# Swaps in a nanobody against a HigA antitoxin

The target is a HigA family addiction module antitoxin from Actinomycetes, possibly just one domain of it.

Target sequence: MSDFAPIHPEEILATEFLAPLGINPYKLAQATHLDQTRIGQIIKGQRAVTATTALRLSRALGTSEMFWVNLQSRYDTEVAKESEHADLDSITPLVCAADEVAPTVKVSTKVARKPNLLRHK

Starting nanobody, numbered sequentially rather than by an antibody scheme: QVQLVESGGGLVQAGGSLRLSCAASGIDFEAFILAWYRQDPGKQRALVARISIIGDTDYDDSVKGRFTISRDNAKNTVHLQMNSLKPEDTAVYYCNALDIFRRPEYWGQGTQVTVSS

Predicted starting complex, target first:
Amino acid sequence: MSDFAPIHPEEILATEFLAPLGINPYKLAQATHLDQTRIGQIIKGQRAVTATTALRLSRALGTSEMFWVNLQSRYDTEVAKESEHADLDSITPLVCAADEVAPTVKVSTKVARKPNLLRHK
Amino acid sequence: QVQLVESGGGLVQAGGSLRLSCAASGIDFEAFILAWYRQDPGKQRALVARISIIGDTDYDDSVKGRFTISRDNAKNTVHLQMNSLKPEDTAVYYCNALDIFRRPEYWGQGTQVTVSS
Repeated sequence: MSDFAPIHPEEILATEFLAPLGINPYKLAQATHLDQTRIGQIIKGQRAVTATTALRLSRALGTSEMFWVNLQSRYDTEVAKESEHADLDSITPLVCAADEVAPTVKVSTKVARKPNLLRHK
Repeated sequence: QVQLVESGGGLVQAGGSLRLSCAASGIDFEAFILAWYRQDPGKQRALVARISIIGDTDYDDSVKGRFTISRDNAKNTVHLQMNSLKPEDTAVYYCNALDIFRRPEYWGQGTQVTVSS
């Protein structure tokens, strides 16, 4: 299987929505109440999808309210992970992840620990 | 964590009907392409039906006109309505979900469909 770069949100817009639905940029601009220049820039990947634009796309294309915001956030996260991989791997957590266990292991004000960890791996 | 749980399989007489269901959890369901595959023992899984995020469907030629795939994004379920069943439809049926963003693929554990003559 080939490695893929993260799929850009505007590529998903074009390939999974606009092309199959027969929606051209002019029609999309009318439906979203955005000007054609902004729509053109988004489709060409020259403008990020902001929250207000994402809401308008969700309404026009019938997705859930958070669909486009989440898609942009997933893309940005994957790009950052790839570009900053080594530095991110060097970060030592100040807290242990994912343990909701009762307070038996939480930092206690009664017995102070000097530099302490709330959770370990 | 991601789970796909199939139900609705069983034994049915030829000419009968079954409705398969797949309940999904741990995924952003509306961003997934959903599909049903089936597998005979010793063979590779074969696509039966697929439904896109906008509802476009695609069917294997052997099931066109008899099977209908549908999805309910509000309930995170995908269904396969199987009508006019034939003995050759006997197989284990698997639910499949493909994330359109990174395209990871998830599979259910399968449900047996047996069509007797």

All structures and binding changes here are computed predictions, unconfirmed by measurement.

## Contacts across the three CDR loops

Q: What is the expected affinity change for the nanobody's E30→D variant?

A: A decrease, so the starting design remains the reference, the best design so far. In CDR1, E30 hydrogen-bonds to the backbone and side chain of target S64 and rests against target F67. Aspartate keeps the charge but may be too short, though the variant's pose is too uncertain to tell.

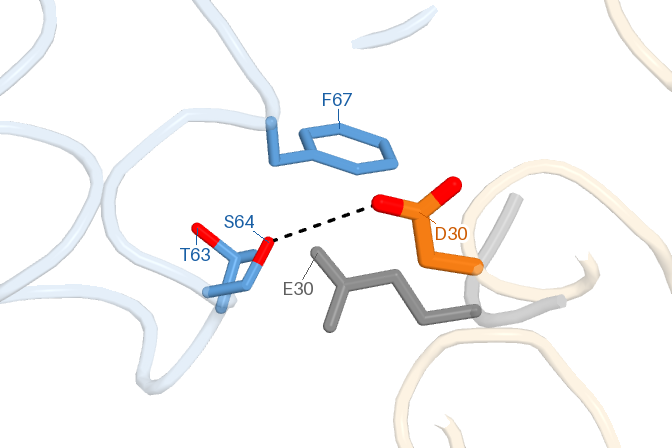
E30→D near target T63, S64 and F67, with the old side chain gray, the new one orange and target residues blue. Each close-up shows one of several predicted models, with close polar atoms joined by dashes; the text counts only contacts that most of the models share.

Q: What consequence does D99→S/R103→N have for binding?

A: Predicted binding weakens, and the reference stays. In CDR3, D99 forms a salt bridge with target R74, while R103 has no stable partner. Losing the bridge is a plausible cause, but the swaps come together and the variant cannot be placed reliably.

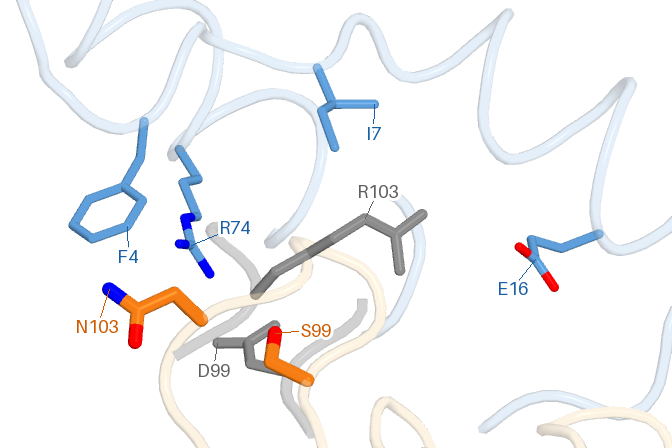
D99→S/R103→N with target F4, I7, E16 and R74.

Q: How does I54→Y look for binding?

A: Poor: modelled binding deteriorates, and the swap is dropped. I54 in CDR2 sits against the target's hydrophobic F17, P20 and L21. Tyrosine gives no trustworthy pose and may be too bulky for this patch.

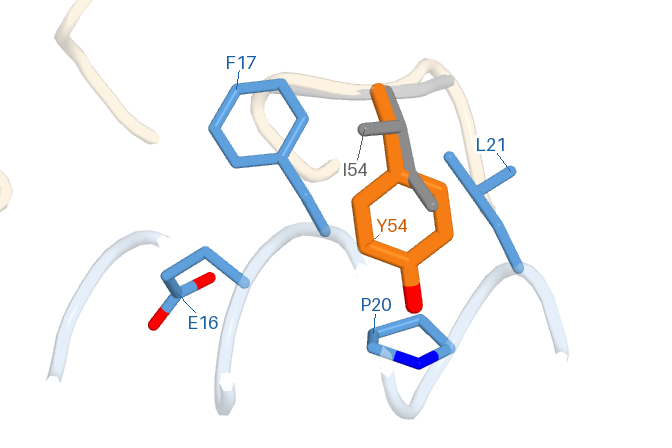
I54→Y laid onto the earlier pose, beside target E16, F17, P20 and L21.

Q: What affinity change is expected from D99→N?

A: A decrease, so D99 stays. Asparagine is similar in size but neutral, and cannot form the salt bridge with target R74. Although the variant's pose is uncertain, this suggests that the charge itself matters.

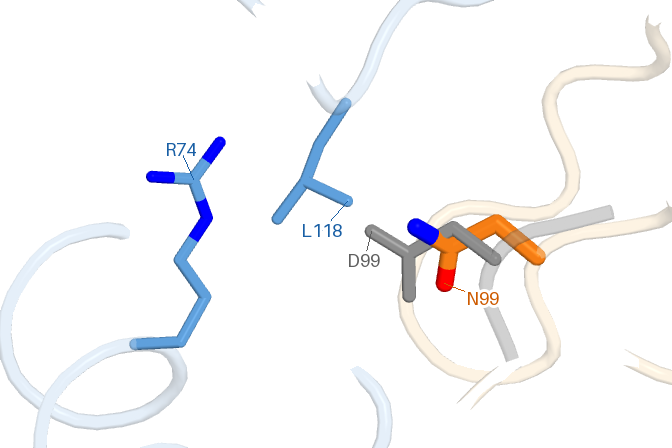
D99→N with target R74 and L118.

## CDR3 and the CDR2 patch

Q: What does P104→R do to binding?

A: Predicted binding strengthens, making this the reference. The CDR3 proline has no lasting contact, whereas arginine forms a salt bridge with target D3. Binder F101 trades target I12 and L71 for P6 and a backbone hydrogen bond with I7, while binder R102 bonds to the backbone of target F4. Both the new charge and a loop freed from proline may help.

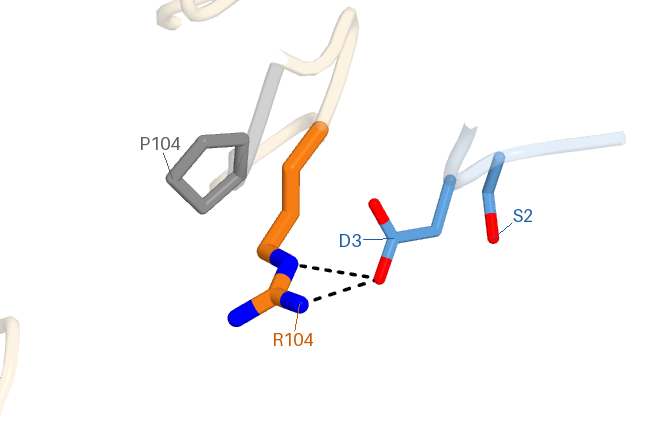
P104→R with target S2 and D3.

Q: How does I54→V look?

A: Unremarkable: modelled binding is about the same, and I54 stays. Valine, one carbon smaller, loses target P20 but keeps F17 and L21, which apparently suffice.

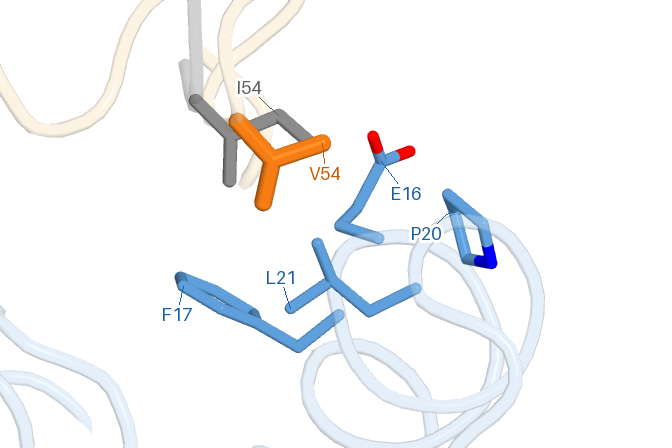
I54→V with target E16, F17, P20 and L21.

Q: What is the expected affinity change for F101→L?

A: An increase, and this becomes the reference. Leucine keeps the backbone bond with target I7 and the packing against R74 and Y75, exchanging P6 and E78 for L71. Binder R102 gains contact with target E78 and a salt bridge with E82. The smaller side chain may let CDR3 settle better against these helical residues.

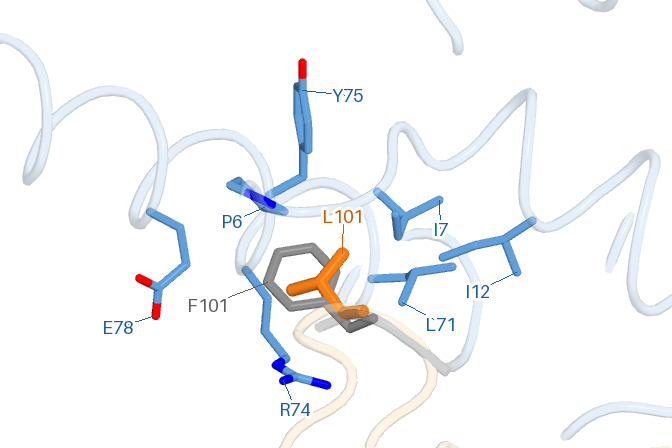
F101→L among target P6, I7, L71, R74, Y75 and E78.

Q: What consequence does D99→K/I100→L have?

A: Predicted binding becomes much weaker, with no dependable pose, and neither swap is kept. In the reference, binder D99 pairs with target R74, and binder I100 touches target I12. Lysine probably turns attraction into repulsion, though leucine's share cannot be separated.

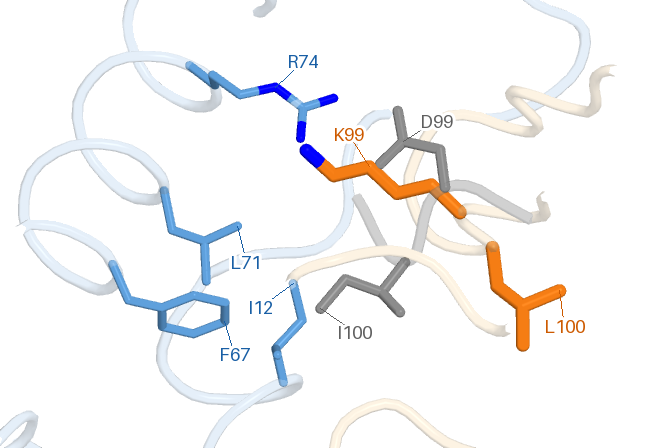
D99→K/I100→L laid onto the earlier pose, with target I12, F67, L71 and R74.

Q: How does I100→V look for binding?

A: Essentially unchanged in the prediction, so the reference stands. Valine still meets target I12 and adds contact with E16, without evident benefit.

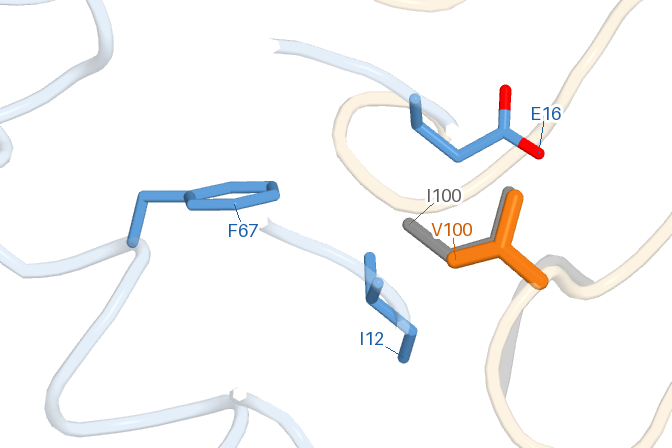
I100→V with target I12, E16 and F67.

Q: What affinity change is expected from I53→L/I100→V?

A: An increase, and both swaps enter the reference. In CDR2, either residue at 53 lies against target F17, while binder V100 again adds target E16 to I12. Since I100→V alone changes little, L53 or the combination seems responsible, but the contacts do not show why.

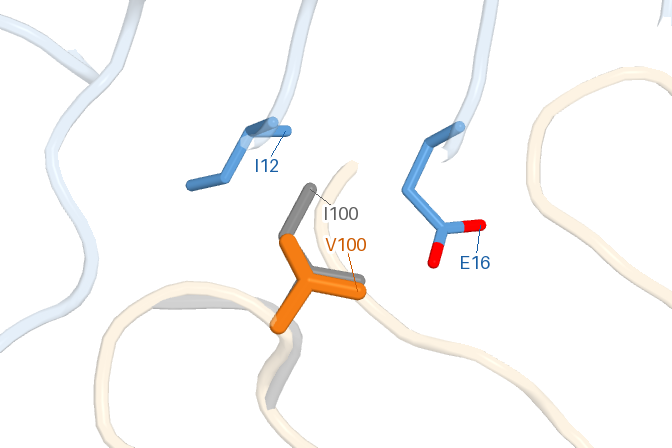
I100→V with target I12 and E16, the old binder laid onto the new pose.

Q: What does L101→R do to binding?

A: Computed binding becomes far weaker, so L101 stays. Arginine keeps the backbone bond with target I7 but loses P6, I12 and Y75, and brings positive charge close to target R74. Binder D99 loses its bridge to R74, and binder R102 its packing against target E78. Repulsion and lost packing probably outweigh a new bridge from binder R103 to target E11.

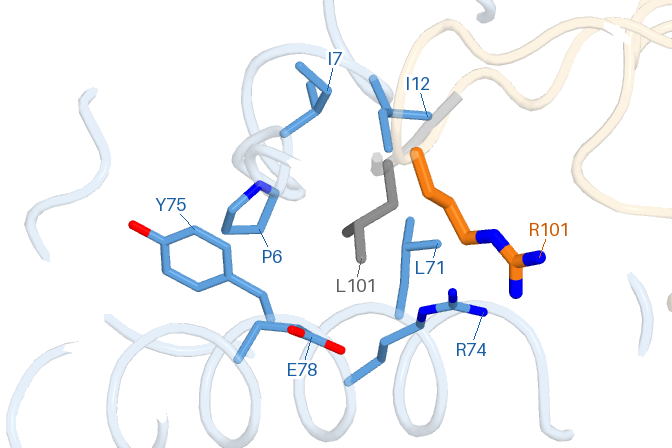
L101→R among target P6, I7, I12, L71, R74 and Y75.

## CDR1 at the margin

Q: How does G26→K look?

A: Unremarkable, with predicted binding about level, and G26 stays. Neither residue holds a contact with the target, which may be why the added charge matters little.

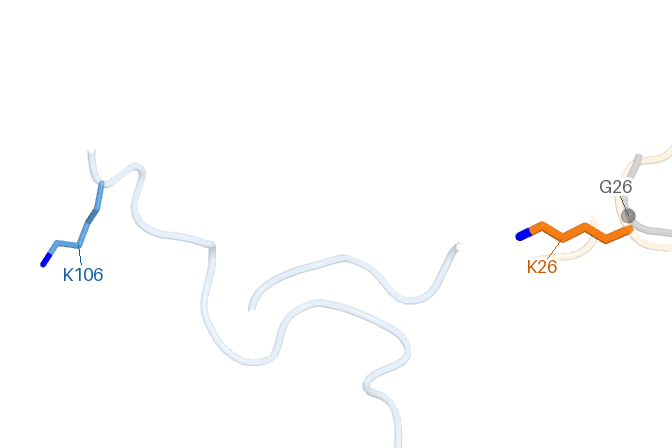
G26→K with target K106.

Q: What is the expected affinity change for D28→T?

A: None to speak of, and the swap is not kept. The pose shifts, but neither aspartate nor threonine engages the target consistently.

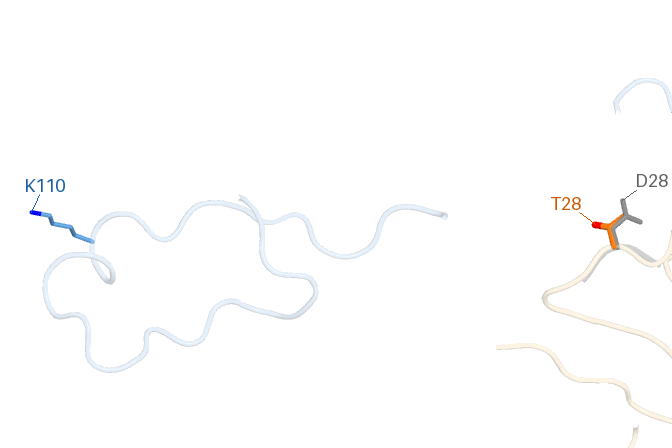
D28→T with target K110.

## Hydrophobic patches and polar contacts

Q: What consequence does I54→V have now that binder L53 is beside it?

A: Practically none in the prediction, so I54 remains. Valine again gives up target P20 and holds F17 and L21, suggesting that the P20 contact is dispensable.

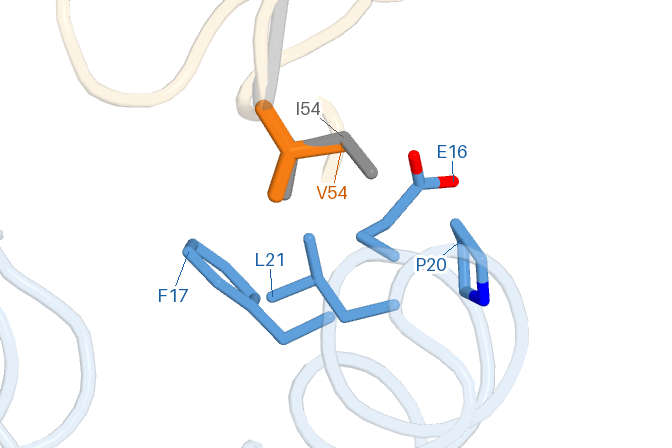
I54→V with target F17, P20 and L21, the old binder laid onto the new pose.

Q: How does R102→Y look for binding?

A: Poor: modelled binding deteriorates, and R102 stays. The CDR3 arginine forms salt bridges with target E78 and E82 and bonds to the backbone of F4. Tyrosine keeps the packing against target P6 and E78 but offers only a hydrogen bond to E78 in place of those links. This acidic patch appears to prefer a positive partner.

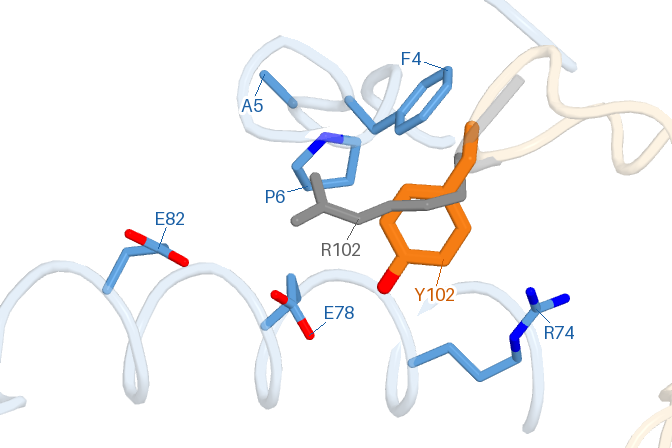
R102→Y with target F4, P6, E78 and E82.

Q: What affinity change is expected from E30→M?

A: A large decrease, so E30 stays. Methionine lies against target T63 and F67, but the hydrogen bonds to S64 vanish and the pose moves. Together with E30→D, this suggests that the position needs both glutamate's reach and its hydrogen-bonding tip.

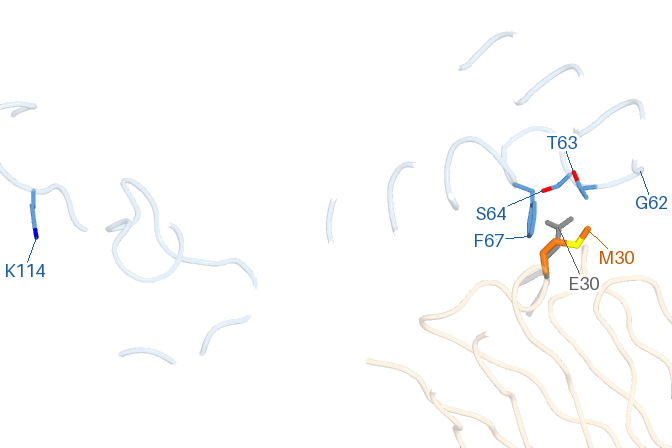
E30→M with target T63, S64 and F67.

Q: What does L101→F do to binding?

A: Predicted binding weakens, and leucine is retained. Phenylalanine trades target I12 for E78. Binder R103 and R104 gain salt bridges with target E11 and D3 respectively, both absent from the current reference, so more bridges need not mean a better design. As with F101→L, leucine seems the better fit.

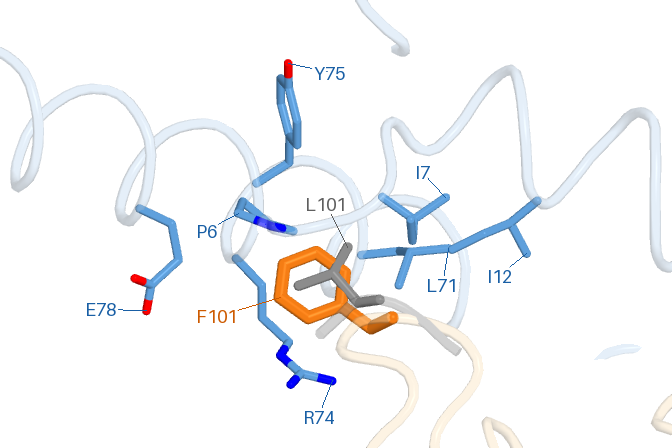
L101→F among target P6, I12, L71, R74, Y75 and E78.

Q: How does I54→V/D56→K look?

A: Unremarkable: computed binding is about the same, and neither swap is kept. Valine loses target P20, while lysine, also in CDR2, rests against that proline, which binder D56 only grazes. Since valine alone is neutral too, lysine seems to add little.

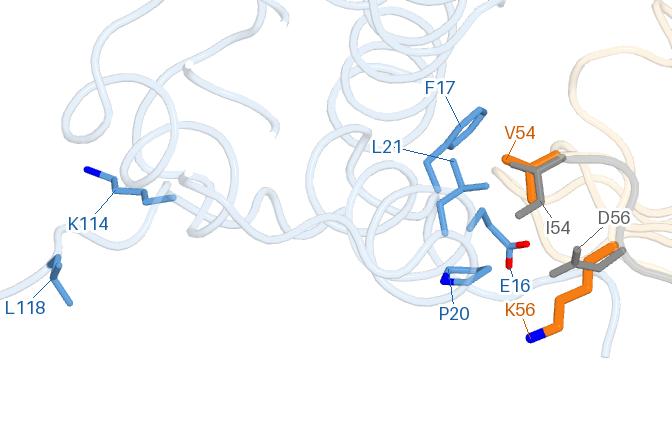
I54→V/D56→K with target E16, F17, P20 and L21.

## The whole interface

The best design carries I53→L/I100→V/F101→L/P104→R. It is predicted to bind far better than the start, with a confidently modelled interface.

Its sequence: QVQLVESGGGLVQAGGSLRLSCAASGIDFEAFILAWYRQDPGKQRALVARISLIGDTDYDDSVKGRFTISRDNAKNTVHLQMNSLKPEDTAVYYCNALDVLRRREYWGQGTQVTVSS

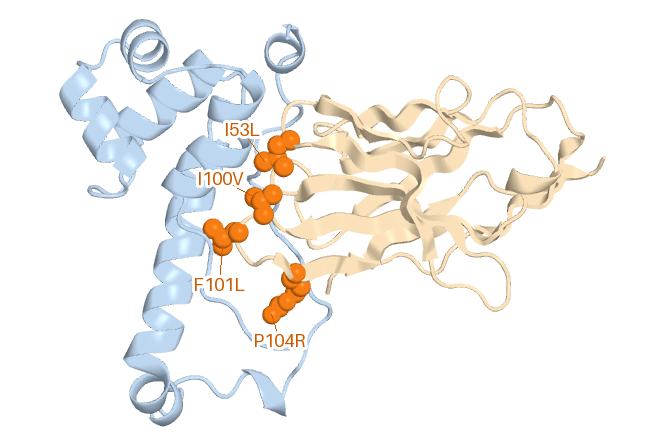
The final complex, with the target pale blue, the binder pale orange and side chains that differ from the start as orange spheres.

The predictions favor three charged anchors on the binder: E30 reaching target S64, D99 pairing with target R74, and R102 meeting target E78 and E82. At binder position 101 they favor leucine, nestled among target P6, I12, L71, R74 and Y75, with its backbone bonded to I7.

Modest aliphatic side chains suit the binder's other packing sites: isoleucine or valine at 54 against target F17 and L21, and L53 together with V100 against target F17, I12 and E16. Arginine is favored over proline at 104, although its bridge to target D3 does not persist in the best design.

The predictions argue against shortening E30 or making it nonpolar, removing the negative charge at 99, placing tyrosine at 54 or 102, and placing phenylalanine or especially arginine at 101. The swaps tried at binder positions 26, 28 and 56 make little predicted difference.